User: The target is an HPr family phosphocarrier protein from Alphaproteobacteria, possibly one domain of it: MVLKCDLEIINEKGLHARASAKFVEIVEQHDSEVEVSFDGLTVAGDSIMGLLTLAASMGSIISLEIFGDDAKELKLALETLVAEKFYEES
The binder is an antibody Fv, with its heavy chain (HC) and light chain (LC) in the starting design: VH: QVQLQQPGAELVQPGTSVRLSCKASGYPFILYYMHWVKQRPGQGLEWIGEIFPILDKANYNEKFKTKATLTVDKSSSTAYMQLSSLTSEDSAVYYCTRRGIRGRALAYWGQGTLVTVSA VL: DIQMTQSPASLSASVGETVTITCRASGNIRNRLAWYQQKQGKSPQLLVYNAKNLADGVPSRFSGSESGTQYSLKINSLQPEDFGSYYCQHSSGSRWTFGSGTKLELK
Where do the two meet?

Reply: Each chain is numbered sequentially. The target offers two helical stretches, around K22 to Q29 and E73 to L81, with the loop residues H30, D31, D69, D70 and Y87 nearby. It is a mixed surface: greasy at I26, L76, A77 and L81, acidic at E25, E28, D31, D69, D70 and E73. HC L31, I54 and L55 cover greasy parts, HC K57 pairs with the target's E73, and HC R104, LC R30 and LC R32 face its acidic loops. All structures and outcomes here are computed, not measured: the effect of each edit is inferred from how a model predicts the interface.

User: HC F52 sits in CDR-H2 and packs on the target's E73. Where does the F52->L mutant stand relative to the starting design in predicted binding?

Reply: Ahead of it, by a plain margin in the predictions, so L52 is carried forward. The new side chain makes only slight contact with the target's H30 and A77, but the whole pose shifts. HC I30 now packs on the target's Y87, and HC L31 reaches K22 and E25 while leaving A77 and T80. HC P28 lets go of Y87. Perhaps a smaller greasy residue lets the loop settle better than a bulky ring does.

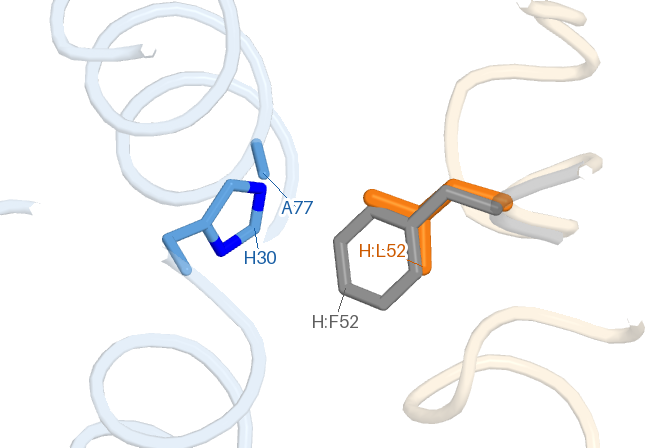
HC F52->L near the target's H30 and A77, with the old binder laid onto the new pose; the old side chain is gray, the new one orange and the target's residues blue. Here and below, any dashes link polar atoms that lie close in one sampled model; the description keeps to bonds found in a majority of the models.

User: Now LC G93 in CDR-L3, whose backbone hydrogen-bonds to the target's D31. Is it correct to say that the G93->S mutant outperforms the best design so far?

Reply: Incorrect; its predicted binding is about on par, and G93 stays. The backbone bond to D31 disappears, and S93 only grazes the target's D31, D69 and D70. LC R32 now packs on D31, which may help offset the loss. Serine is small and polar, so it is plausibly tolerated beside these acids.

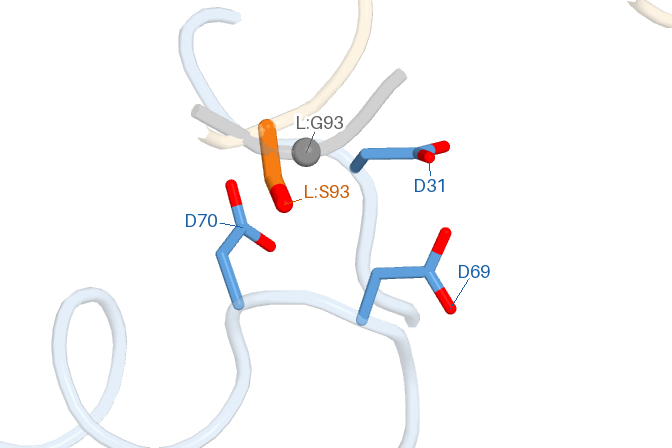
LC G93->S beside the target's D31, D69 and D70.

User: HC Y32, in CDR-H1, packs on the target's E25 and Q29. Does the Y32->W mutant gain or lose affinity against the best design so far?

Reply: It is predicted to lose affinity, and by a large margin, so Y32 stays. The model finds no clear way to dock this mutant, which leaves no new contacts to compare. Tryptophan is still aromatic, but it is bulkier and lacks tyrosine's hydroxyl; either difference could matter beside the polar E25 and Q29.

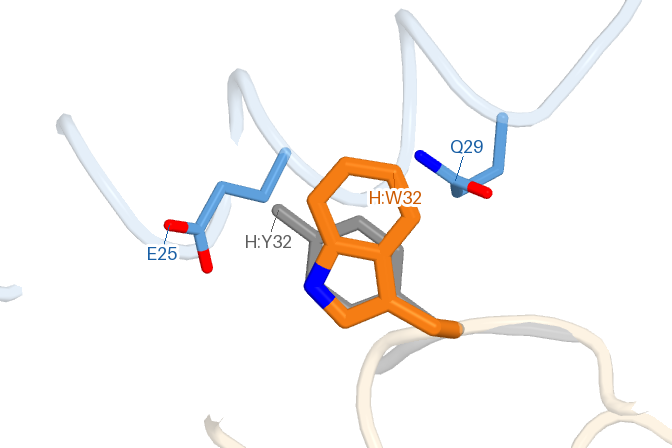
HC Y32->W near the target's E25 and Q29, with the mutant laid onto the earlier design's pose.

User: Back to HC position 52, now leucine, with slight contact to the target's H30 and A77. Where does the L52->S mutant stand?

Reply: Far behind the best design so far, by prediction, so L52 stays. No dependable docked arrangement emerges. Leucine's few contacts hardly account for so large a drop. Serine is small too, so small size alone isn't enough here; losing the greasy character may be what hurts.

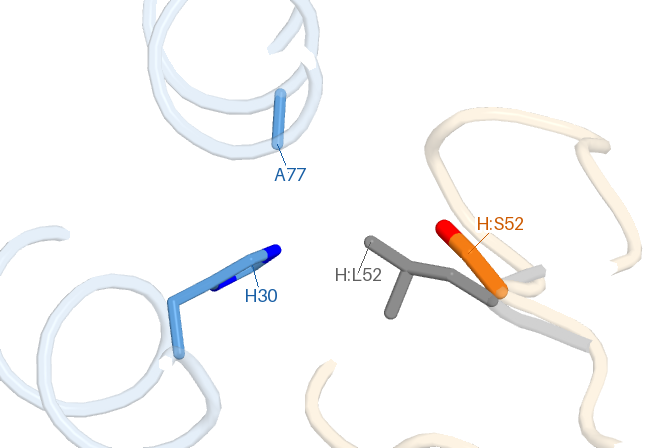
HC L52->S near the target's H30 and A77, with the mutant laid onto the earlier design's pose.

User: LC S92, in CDR-L3, hydrogen-bonds to the target's D69. Is it correct to say that the S92->N mutant outperforms the best design so far?

Reply: Incorrect; the two are predicted to be about level, and S92 stays. N92 loses the hydrogen bond and keeps only a light touch on D69. Around the target's D31, one salt bridge replaces another: HC R104 gains one as LC R30 loses its own. Both residues at 92 are polar and uncharged, which may be why the swap costs little.

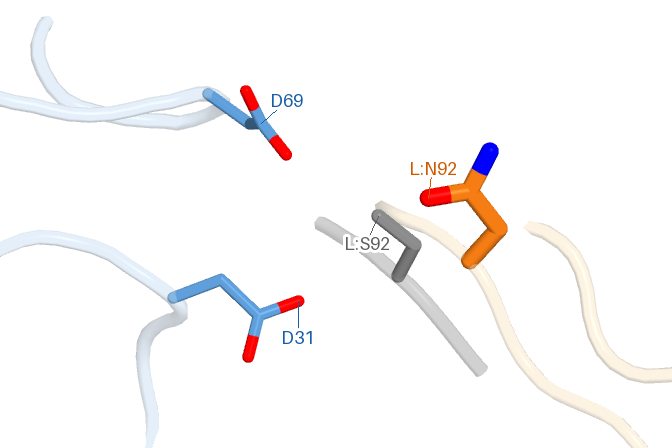
LC S92->N near the target's D31 and D69.

User: HC L55, in CDR-H2, packs on the target's L76 and A77. Does the L55->V mutant gain or lose affinity?

Reply: It loses affinity in the predictions, heavily, so L55 stays. The model no longer settles on a convincing interface. Valine is greasy but smaller than leucine, so it may fill this patch poorly.

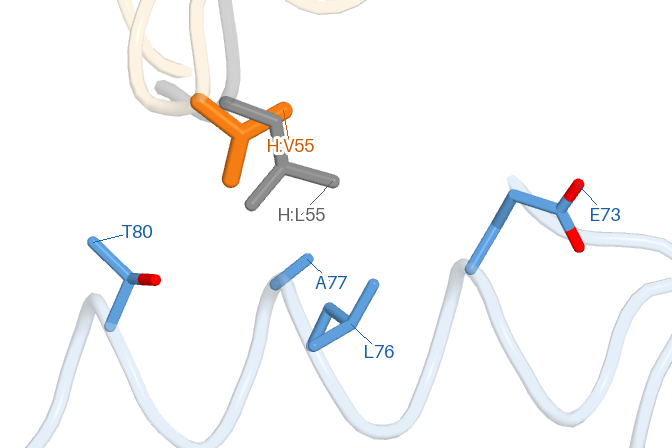
HC L55->V near the target's E73, L76, A77 and T80, with the mutant laid onto the earlier design's pose.

User: What about going larger at the same place? Where does the L55->W mutant stand relative to the best design so far?

Reply: Far behind it, again by prediction, and L55 remains. The docking is too uncertain to read contacts from. Tryptophan is much bulkier than leucine, and the likely problem is room against the target's L76 and A77.

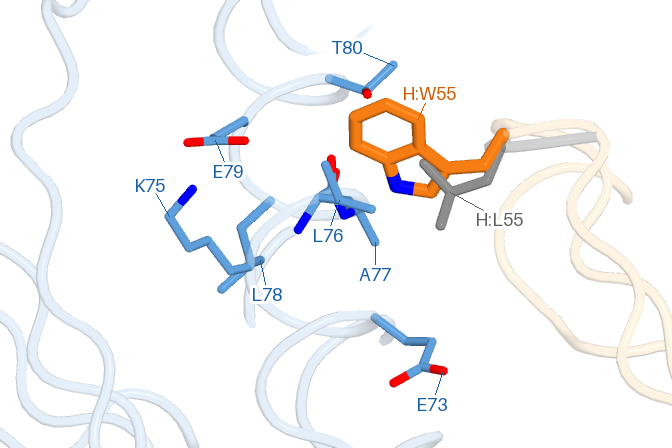
HC L55->W near the target's E73, K75, L76, A77, L78, E79 and T80, with the mutant laid onto the earlier design's pose.

User: And a charged residue there? Is it correct to say that the L55->D mutant outperforms the best design so far?

Reply: Incorrect; it is predicted to underperform by a wide margin, and L55 is kept. Once more the modelled interface falls apart. Aspartate would set a negative charge against the greasy L76 and A77, with the target's acidic E73 close by, which is probably a poor match.

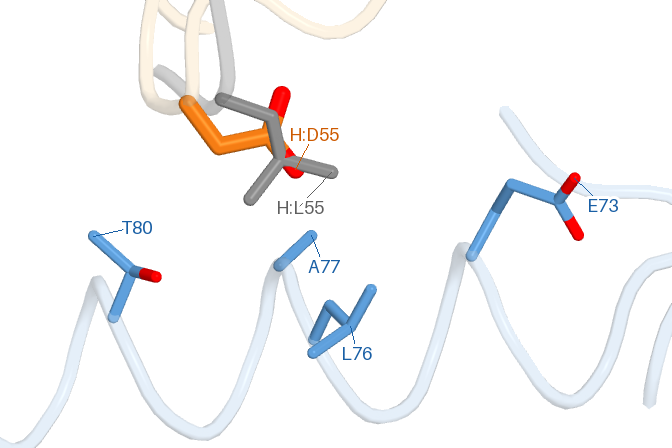
HC L55->D near the target's E73, L76, A77 and T80, with the mutant laid onto the earlier design's pose.

User: In CDR-H3, the side chain of HC R99 hydrogen-bonds to the backbone of the target's E28 and packs on Q29. Does the R99->K mutant gain or lose affinity?

Reply: It gains affinity, plainly, in the predictions, and K99 joins L52 in the best design so far. Lysine keeps the positive charge and the bond to E28's backbone. It gives up the packing on Q29, and LC R30 loses its salt bridge with the target's D31. The contacts show why the edit is tolerated, but not why it helps.

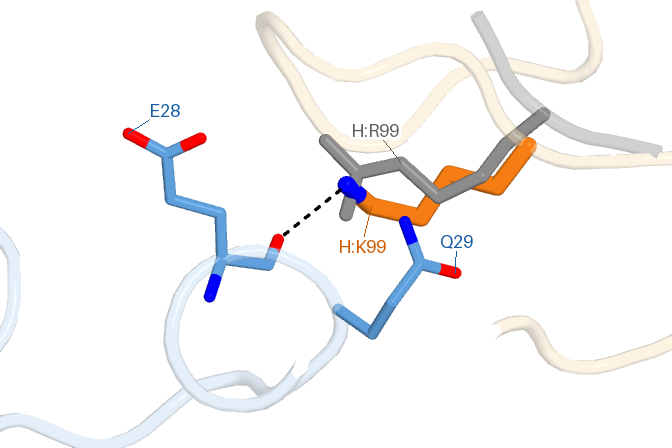
HC R99->K near the target's E28 and Q29.

User: Returning to HC L55 on the target's L76 and A77, where does the L55->I mutant stand?

Reply: Ahead of the best design so far, by a plain predicted margin, so I55 is carried forward. It still packs on L76 and A77 and adds E73. Nearby, HC I54 packs on A77 and HC K57 packs on E73. Isoleucine is as large and greasy as leucine but shaped differently, and that shape may suit the helix better.

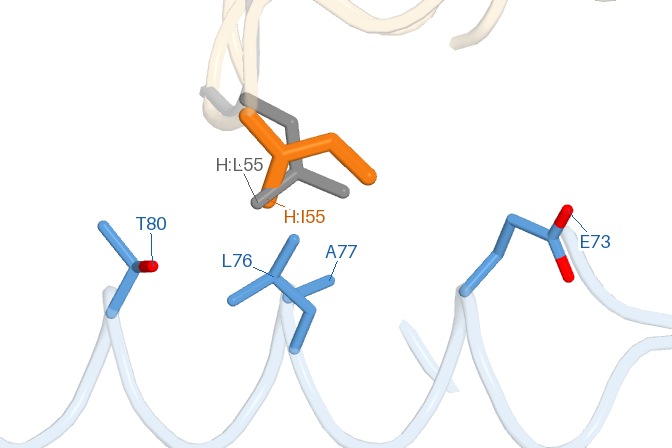
HC L55->I near the target's E73, L76, A77 and T80.

User: HC K57, also in CDR-H2, packs on the target's E73 and forms a salt bridge with it. Is it correct to say that the K57->E mutant outperforms the best design so far?

Reply: Incorrect; it is predicted to fall far short, and K57 stays. The model reaches no clear docking. The edit turns an attractive pair into two negative charges facing each other, which is the likely reason.

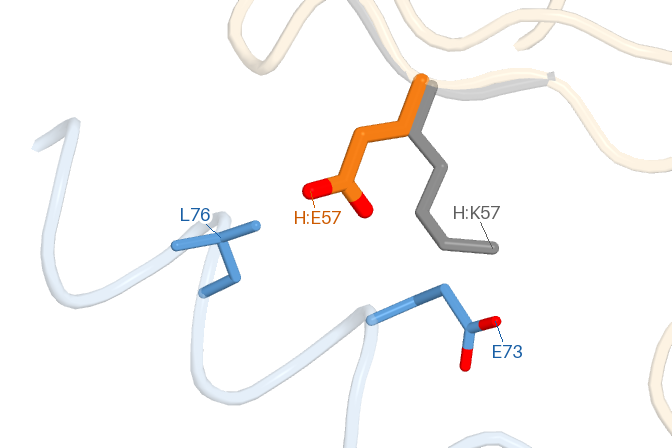
HC K57->E near the target's E73 and L76, with the mutant laid onto the earlier design's pose.

User: At LC G93, with its backbone bond to the target's D31, does the G93->L mutant gain or lose affinity?

Reply: It loses affinity by a large predicted margin, so G93 stays. L93 packs on the target's D69 and D70, but the backbone bond to D31 goes, as does the one from HC Y33 to Q29. HC R104 gains a salt bridge with D31. Serine at 93 also lost the D31 bond and stayed level, so that loss alone is a weak explanation; a bulky greasy residue among acids is a likelier one.

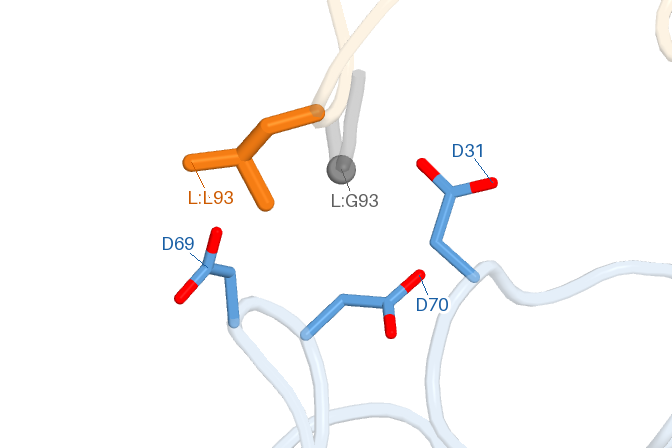
LC G93->L near the target's D31, D69 and D70.

User: HC L31, in CDR-H1, packs on the target's K22, E25 and I26. Where does the L31->I mutant stand?

Reply: Behind the best design so far, by a plain predicted margin, so L31 stays. I31 packs on the same three residues, and HC K99 additionally packs on the target's Q29. Nothing in these contacts explains the decline; a subtle difference in shape is possible.

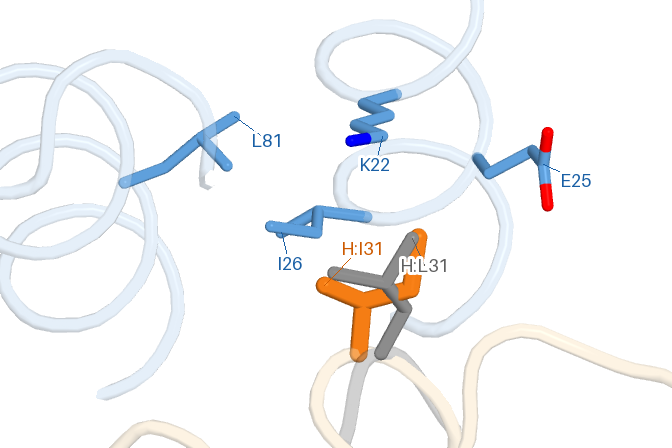
HC L31->I near the target's K22, E25, I26 and L81.

User: HC Y33, in CDR-H1, packs on the target's Q29 and H30, hydrogen-bonds to H30, and makes a backbone bond to Q29. Is it correct to say that the Y33->M mutant outperforms the best design so far?

Reply: Incorrect; the predictions put it far behind, and Y33 stays. The modelled complex loses its definition. Methionine has neither the aromatic ring nor the hydroxyl, so it probably can't replace tyrosine's mix of packing and polar contact.

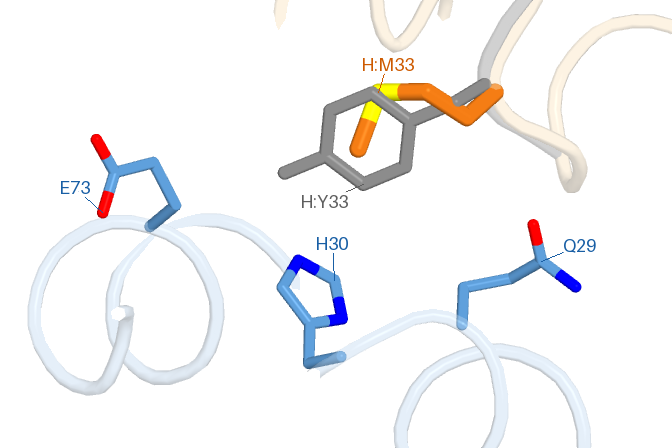
HC Y33->M near the target's Q29, H30 and E73, with the mutant laid onto the earlier design's pose.

User: HC R104, in CDR-H3, packs on the target's D31. Does the R104->K mutant gain or lose affinity?

Reply: It loses affinity, by a large margin in the predictions, so R104 stays. Yet its contacts look richer: K104 packs on D31, forms a salt bridge with it, and hydrogen-bonds to the backbone of Q29 and H30. HC K99 also packs on Q29, while HC Y33 loses its backbone bond there. These contacts don't explain the size of the drop.

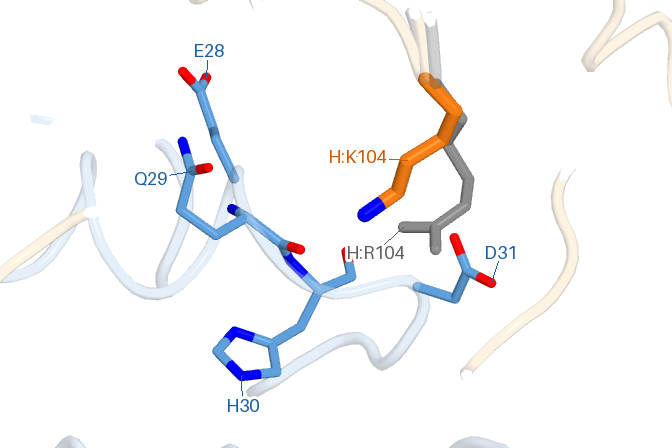
HC R104->K near the target's E28, Q29, H30 and D31.

User: LC R32, in CDR-L1, forms a salt bridge with the target's D31. Where does the R32->E mutant stand?

Reply: Far behind the best design so far, by prediction, so R32 stays. The pose changes, and E32 ends up close to the target's E33, a like charge. Swapping a positive residue for a negative one on this acidic side probably trades attraction for repulsion.

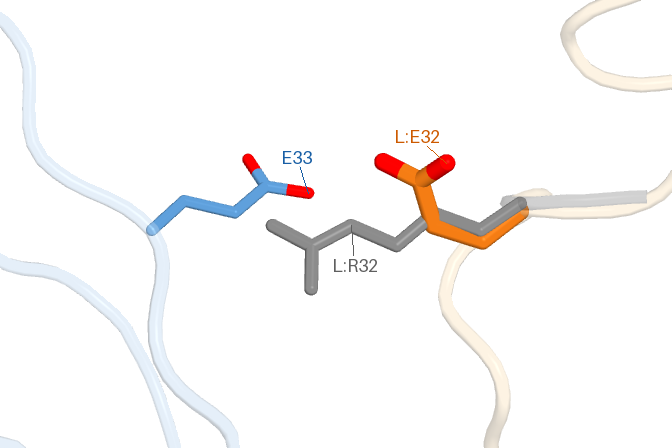
LC R32->E near the target's E33, with the old binder laid onto the new pose.

User: Which design ends up best overall, and what does it contain?

Reply: The one carrying three HC edits: F52->L, R99->K and L55->I. It is predicted to be far better than the starting design, with a confidently modelled interface. Its sequence is: VH: QVQLQQPGAELVQPGTSVRLSCKASGYPFILYYMHWVKQRPGQGLEWIGEILPIIDKANYNEKFKTKATLTVDKSSSTAYMQLSSLTSEDSAVYYCTRKGIRGRALAYWGQGTLVTVSA VL: DIQMTQSPASLSASVGETVTITCRASGNIRNRLAWYQQKQGKSPQLLVYNAKNLADGVPSRFSGSESGTQYSLKINSLQPEDFGSYYCQHSSGSRWTFGSGTKLELK

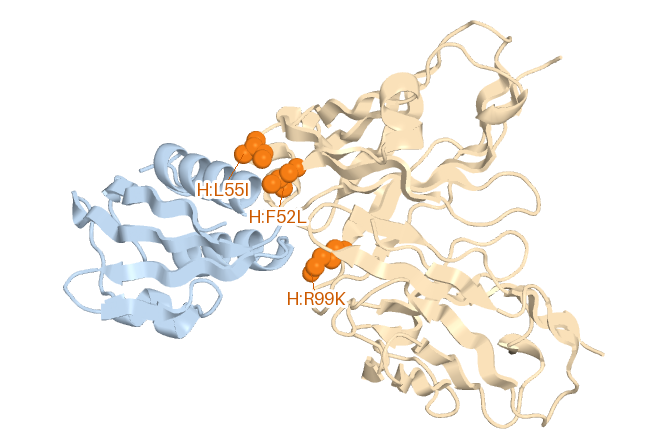
The whole final complex, with the target pale blue, the binder pale orange, and the side chains that differ from the start as orange spheres.

User: So what does this target want from a binder?

Reply: The predictions favor a greasy centre with charges matched around it. In CDR-H2, HC 55 wants a leucine-sized greasy residue against the target's L76 and A77, with isoleucine best of those tried; valine, tryptophan and aspartate all fare badly. HC 52 favors leucine over phenylalanine or serine, though its few contacts don't show why. HC L31 is preferred to isoleucine, also without a clear reason.

In CDR-H1, keep the tyrosines at HC 32 and 33, which combine an aromatic ring with a hydroxyl beside E25, Q29 and H30. Keep positive charge where the target is acidic: HC K57 against E73 and LC R32 against D31. Positive residues aren't interchangeable, though: lysine is favored at HC 99, arginine at HC 104. In CDR-L3, small or polar residues suit LC 92 and 93, near D69 and D31.

Avoid negative charge facing E73 or D31, and avoid bulky greasy residues at LC 93. Whether any of these designs really binds remains unknown.